# Nanobody substitutions against a DUF6894 domain-containing protein

Target, a DUF6894 domain-containing protein from Alphaproteobacteria: MPKYFIDVAEGTHFIEDEVGTILPDRESGRQVALQSLSDMIKEDLPTGENQTFIATVRDEQGEESYCAKITLSARSSTPLA

Starting nanobody, numbered sequentially along the chain: DVQLQESGGGSVQAGGSLTLSCTASGLTTSRFFMGWYRQAPGKERELIATILLKSIPMYKDSVQGRFIITRDNTGDNTKSTVTLQMNRLKPEDTAVYYCNTRFLRTGEQTWGQGTRVTVSS

Folding the sequences together gives this model.
């Protein structure tokens, strides 16, 4: 019954959710945010060595109830030739 | 360049169903919102349904439960297709429907040319 807004970011760019999603409770909002972050990496593997993704849950009053961030820090080893 | 190809639409009597389709090509990532806006005569364009990757779809309240958006991406992330199944159509759903993409990394948007939907009483 309550509505939640899930804002997302990649790197320095942020997109505010203007539509929202009706979810049964606050825990469902948390799970959707984490699933969205997981999908961002799983469905389109990052190609850079340092990338960040953020998902933020807001309620209808505009108050943040959850925020999660995934940071990729990776490096490639040079093969011994 | 990103290109959108829309199909579907047309005229139907109230209570009927229509399916819209939109394919985005020229993509280098799948991390973008893809969905539909609509604009009725004399009104502002409004977002009615959108989806990020395979995440939970987002719907405007007026179409929730009647419209279903689904998205399919190619494995190499060069094409994405969204389909809008519109059920139990009402005369108030009469509008031009625009496919839209909005990239997460840049915020850049691309718009389709629009597809007319007419629902007669």
């Amino acid at each position: 019954m309550p509505k939640y807004f899930i804002d997302v970011a990649e790197g320095t760019h942020f997109i505010e959710d203007e539509v929202g999603t009706i979810l049964p409770d606050r825990e469902s909002g948390r799970q959707v945010a984490l699933q969205s972050l997981s999908d961002m990496i799983k469905e389109d593997l990052p190609t850079g060595e340092n990338q960040t993704f953020i998902a933020t849950v807001r309620d209808e009053q505009g108050e943040e109830s959850y925020c999660a961030k995934i940071t990729l820090s990776a490096r490639s080893s040079t093969p011994l030739a | 360049d990103v290109q959108l190809q829309e199909s579907g639409g047309g005229s139907v009597q109230a209570g009927g169903s229509l399916t819209l389709s939109c394919t985005a090509s020229g993509l280098t990532t799948s991390r973008f919102f893809m969905g539909w806006y609509r604009q009725a005569p004399g009104k502002e364009r409004e977002l009615i349904a959108t989806i990020l990757l395979k995440s939970i779809p987002m719907y405007k309240d007026s179409v929730q439960g009647r419209f279903i958006i689904t998205r399919d991406n190619t494995g190499d992330n060069t094409k994405s297709t969204v389909t809008l199944q519109m059920n139990r159509l009402k005369p108030e759903d009469t509008a031009v429907y625009y496919c839209n993409t909005r990239f997460l990394r840049t915020g850049e948007q691309t718009w389709g040319q629009g597809t007319r939907v007419t629902v007669s009483s």

Every structure and binding outcome below was computed, not measured.

## CDR2 position 54 and CDR3 position 103

The first candidate, K54R in CDR2, was predicted to be strongly deleterious. K54 had formed a salt bridge with E43 on the target helix, whereas the arginine variant could not be placed with confidence. Positive charge alone was apparently insufficient, and the shape of lysine may have mattered.

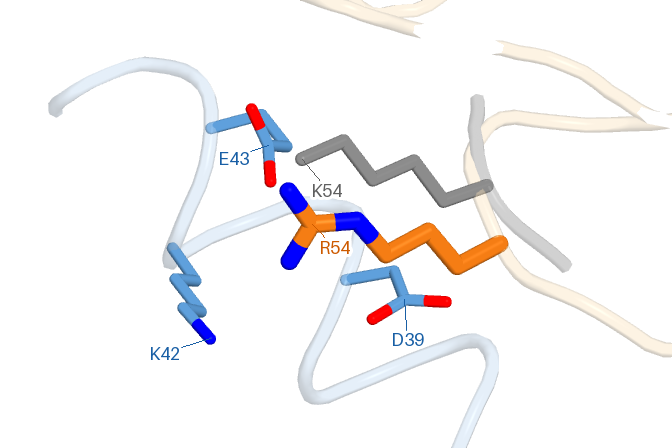
K54R near target D39, K42 and E43, with the old side chain in gray, the new one in orange and target residues in blue. Throughout, dashed lines are the polar contacts of just the one model drawn; the text goes by what most predictions agree on, which may be fewer bonds.

F103Y in CDR3 was predicted to bind worse. F103 only grazed target H13 and I15, and tyrosine grazed just I15. Elsewhere, binder R31 lost its salt bridge to target D44, but the contacts gave no clear reason for an added hydroxyl to hurt.

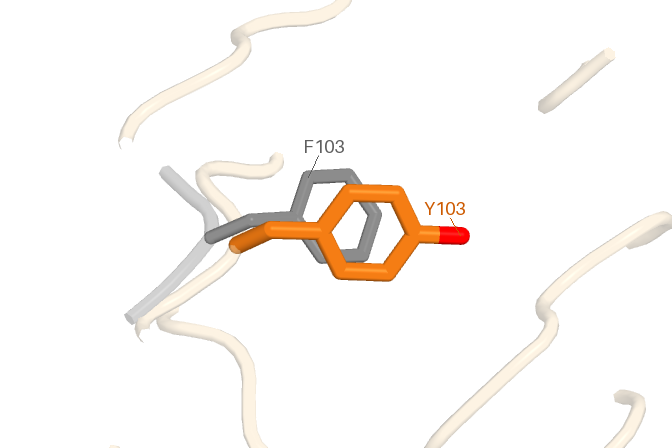
F103Y, with no target residue close enough to be drawn.

## CDR2 along the target helix

Together, I56F and P57D were predicted to be strongly beneficial, and this candidate became the parent sequence. I56 had contacted target V32, while F56 reached both V32 and strand residue I6. Position 57 barely met target T21 before or after. A larger ring covering more hydrophobic surface was the likelier explanation, although neither substitution was tested alone.

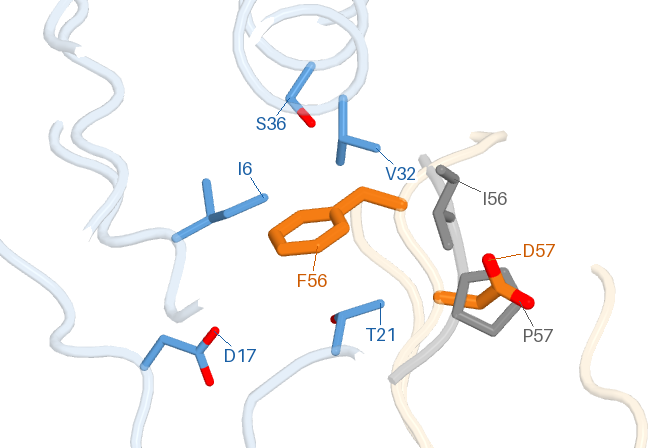
I56F and P57D with target I6, D17, T21, V32 and S36.

Combining L53F with F56N gave much worse predicted binding. Binder F53 retained leucine's contacts with target D39, M40 and E43. N56, however, exchanged the packing against target I6 and V32 for a hydrogen bond to S36, probably a poor trade at a hydrophobic patch.

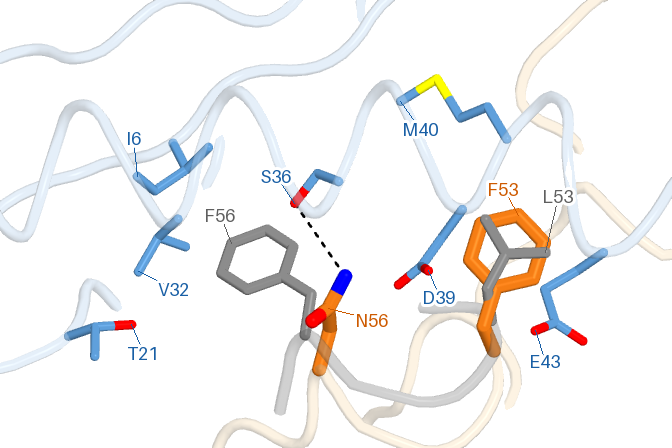
L53F and F56N with target I6, T21, V32, S36, D39, M40 and E43.

For L52T, the predicted effect was strongly deleterious. L52 had rested against target strand residue V8, and the variant yielded no reliable complex. Threonine, shorter and more polar, may have been unable to fill that space.

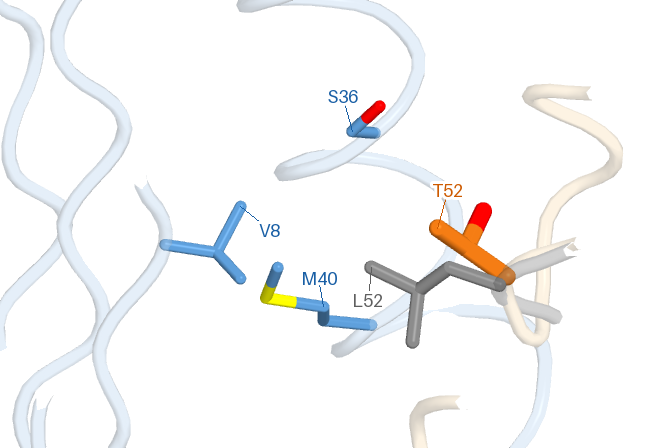
L52T laid onto the parent's pose, with target V8, S36 and M40.

## CDR1 at the end of the helix

S30V was predicted to be beneficial and was carried forward. Valine preserved the backbone hydrogen bond to target D44 and added packing against that residue. This nonpolar contact may have outweighed the loss of binder R31's salt bridge and framework N77's hydrogen bond, both to D44.

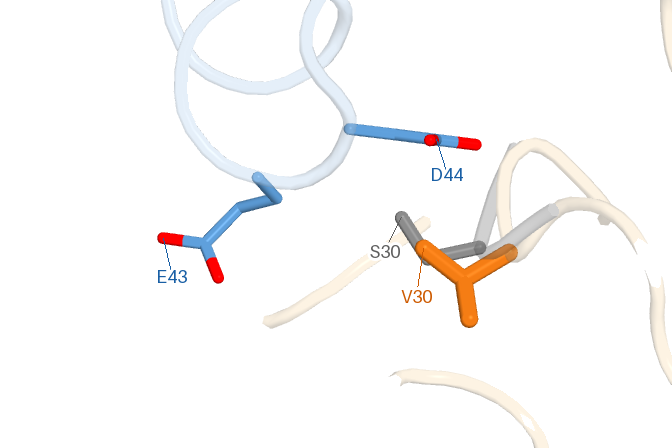
S30V beside target E43 and D44.

## The helix-facing residues of CDR2 and the CDR3 tip

The S55P candidate was predicted to bind much worse. In the parent sequence, S55 hydrogen-bonded to target D39, while proline instead lay against Q35. Binder L52 also lost its contact with target V8. Proline cannot donate a hydrogen bond and constrains the backbone, and either property could have contributed.

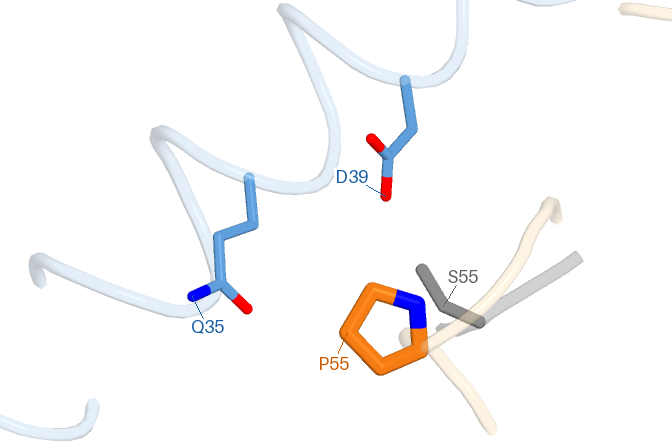
S55P near target Q35 and D39.

With L53V and S55R, predicted binding was better, and the pair entered the parent sequence. V53 maintained the contacts with target D39, M40 and E43. R55 replaced serine's hydrogen bond with a salt bridge to D39 and lay along Q35, while binder F56 gained contact with target T21. A long cationic side chain plausibly suited this acidic helix face, though its contribution was not separated from that of V53.

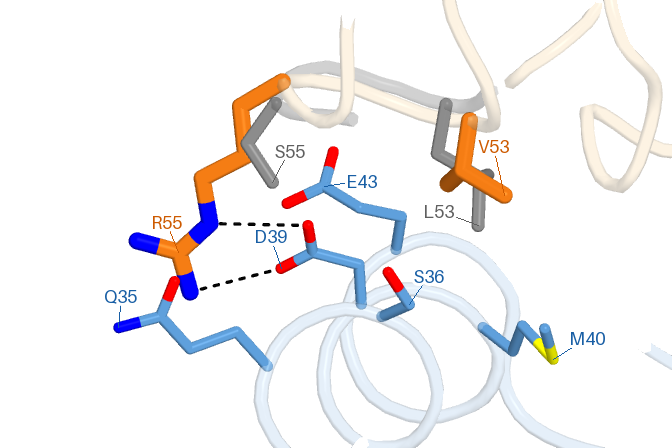
L53V and S55R with target Q35, S36, D39, M40 and E43.

V53I, paired with R105L in CDR3, was predicted to be strongly deleterious. Isoleucine touched the same target residues as valine. L105 still contacted target E10 but lacked the backbone hydrogen bond seen with R105, and binder F56 lost contact with target T21. Removing a positive charge beside E10 may have been costly, but an effect of the larger I53 could not be excluded.

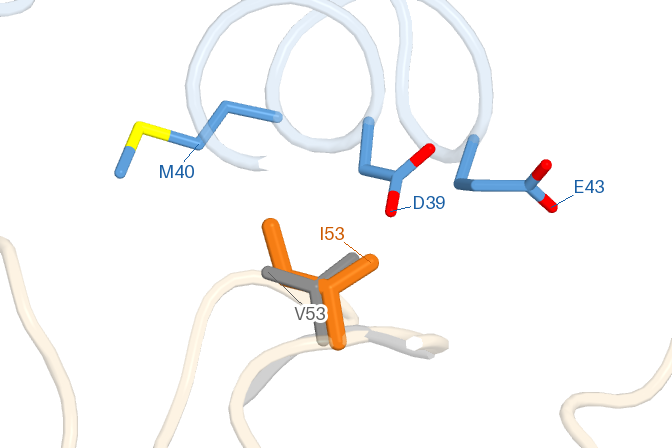
V53I with target D39, M40 and E43.

## The target strands and adjoining loop

L104G in CDR3 was predicted to bind far worse. L104 had spanned target V8 and M40 and formed a backbone hydrogen bond to H13, whereas glycine merely brushed H13. Binder F33 and R102 also lost their packing against target V8 and I15, respectively. The leucine therefore appeared to be a hydrophobic anchor that also steadied its neighbors.

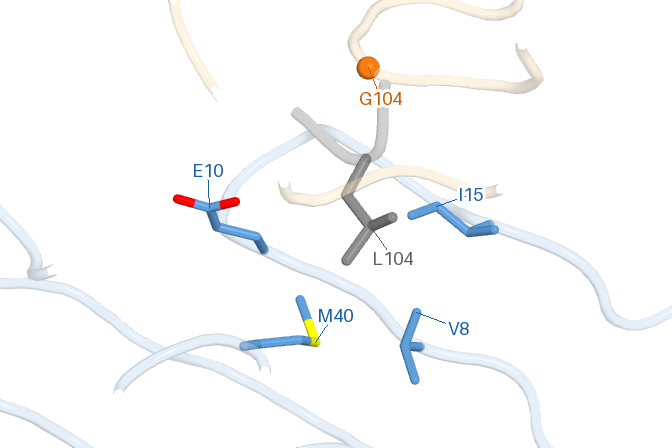
L104G with target V8, E10, I15 and M40.

The CDR2 pair D57L and M58R was also predicted to be strongly deleterious. L57 gained a backbone hydrogen bond to target T21, and R58 formed a salt bridge with D17. In exchange, position 58 left target V19 and F56 lost contact with T21. The new polar interactions, on a probably solvent-exposed loop, may not have repaid the lost packing.

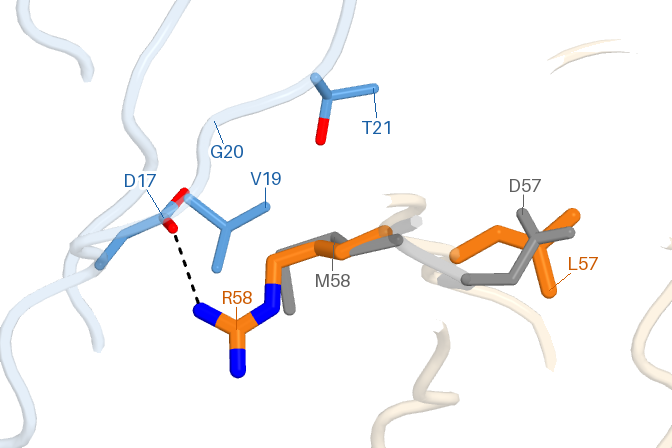
D57L and M58R with target D17, V19, G20 and T21.

## CDR2 positions 54 and 56 and the CDR3 flank

K54Y with G107S in CDR3 gave much worse predicted binding. Tyrosine lay against target D39 and E43 but could not reproduce lysine's salt bridge. Position 107 shifted from slight contact with target H13 to slight contact with F14 and I15, and binder L104 lost its backbone hydrogen bond to H13. Either lost interaction could have accounted for the decline.

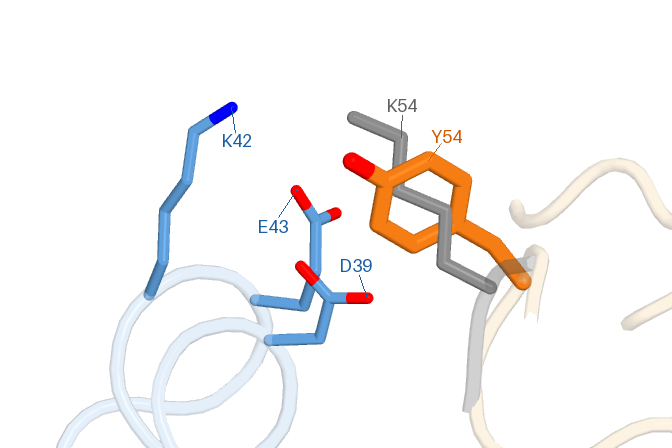
K54Y near target D39, K42 and E43.

On its own, F56H was predicted to be strongly deleterious. F56 had covered target I6, T21 and V32, and no dependable binding mode emerged with histidine. This suggested that the patch needed a nonpolar surface and that an aromatic ring alone was not enough.

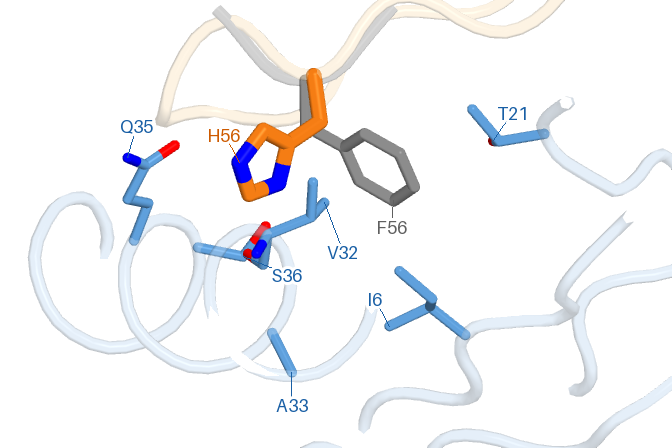
F56H laid onto the parent's pose, with target I6, T21, V32, A33, Q35 and S36.

A candidate carrying both K54Y and F56H was likewise predicted to bind far worse. It replaced both the salt-bridge partner of target E43 and the ring over I6 and V32, and could not be confidently positioned. Because F56H alone had done the same, the result added little about tyrosine.

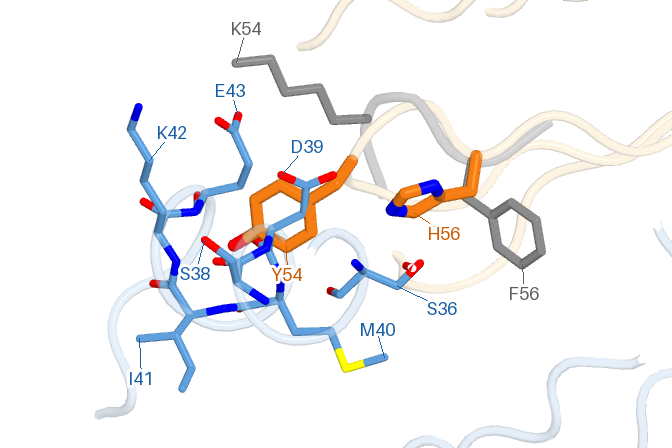
K54Y and F56H laid onto the parent's pose, with target V32, S36 and S38 through E43.

In CDR3, F103N with G107D was predicted to be deleterious. N103 remained peripheral, just reaching target I15. D107 packed against and hydrogen-bonded to target H13, but binder L104 lost its own backbone bond to that residue. The same loss had accompanied G107S, hinting that a side chain at 107 disturbed the loop, although neither substitution was isolated.

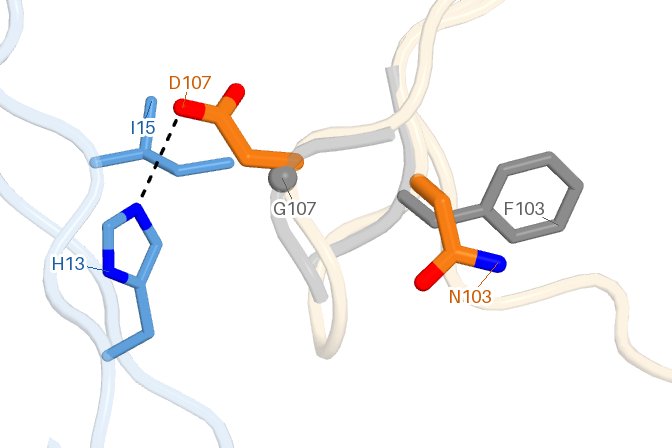
F103N and G107D with target H13 and I15.

The predicted effect of F56I with G107L was strongly deleterious. The parent's ring over target I6, T21 and V32 and its glycine near H13 were both replaced, and no reliable complex was obtained. Since the starting nanobody had bound with I56 in the model, the bulk of L107 or the intervening substitutions may also have contributed.

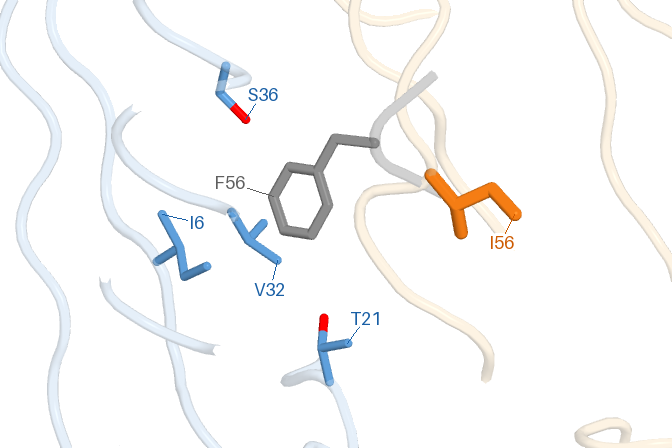
F56I laid onto the parent's pose, with target I6, T21, V32 and S36.

## CDR1 position 33 and CDR2 position 55

F33L together with R55Y was predicted to bind much worse. L33 kept contact with target I15 but no longer reached V8, which binder L52 also lost. Y55 only skimmed target V32 and D39, giving up the salt bridge and the packing along Q35. Both changes plausibly weakened the interface, in unknown proportions.

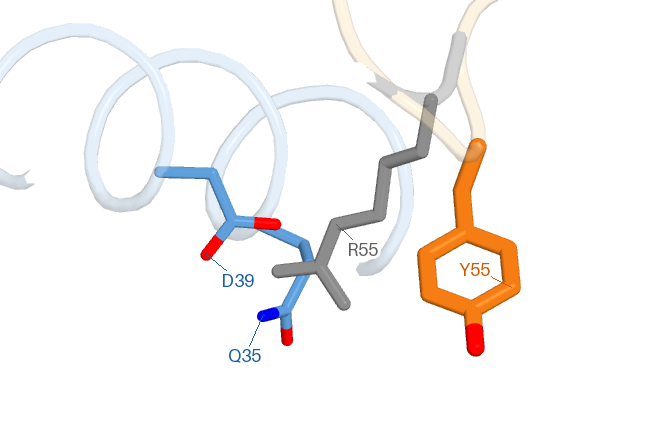
R55Y near target Q35 and D39.

## The resulting interface

The best design carried S30V, L53V, S55R, I56F and P57D. It was predicted to bind far better than the starting nanobody, with a confidently modelled interface.

Final sequence: DVQLQESGGGSVQAGGSLTLSCTASGLTTVRFFMGWYRQAPGKERELIATILVKRFDMYKDSVQGRFIITRDNTGDNTKSTVTLQMNRLKPEDTAVYYCNTRFLRTGEQTWGQGTRVTVSS

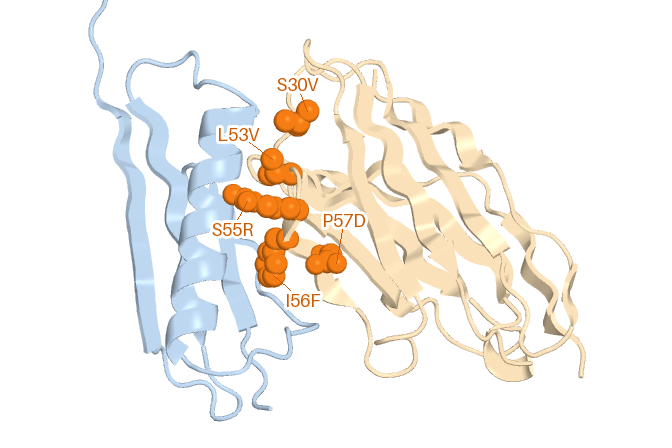
The whole final complex, with the target in pale blue, the binder in pale orange and side chains that differ from the start as orange spheres.

The predictions favored nonpolar side chains over the target's hydrophobic surface. Binder F56 covered target I6, T21 and V32, while L52 and L104 met V8, with L104 also reaching M40. Single substitutions supported all three positions. Binder F33 against target V8 and I15, M58 against V19, and a compact valine at 53 against the helix were supported only by paired changes. V30 added useful packing at target E43 and D44.

Opposite the target's acidic residues, the predictions favored positive charges of suitable shape: lysine at 54 for E43, and, on less direct evidence, arginine at 55 for D39 and at 105 near E10. Binder R31, never varied, also paired with target E10 and hydrogen-bonded to the backbone of M40 and D44.

The predictions argued against smaller or more polar residues at binder positions 52, 56 and 104, proline at 55, and even the conservative K54R. Retaining F103 and G107 was also preferred, despite their slight contacts. New hydrogen bonds or salt bridges did not rescue candidates that gave up packing on the target's hydrophobic patches.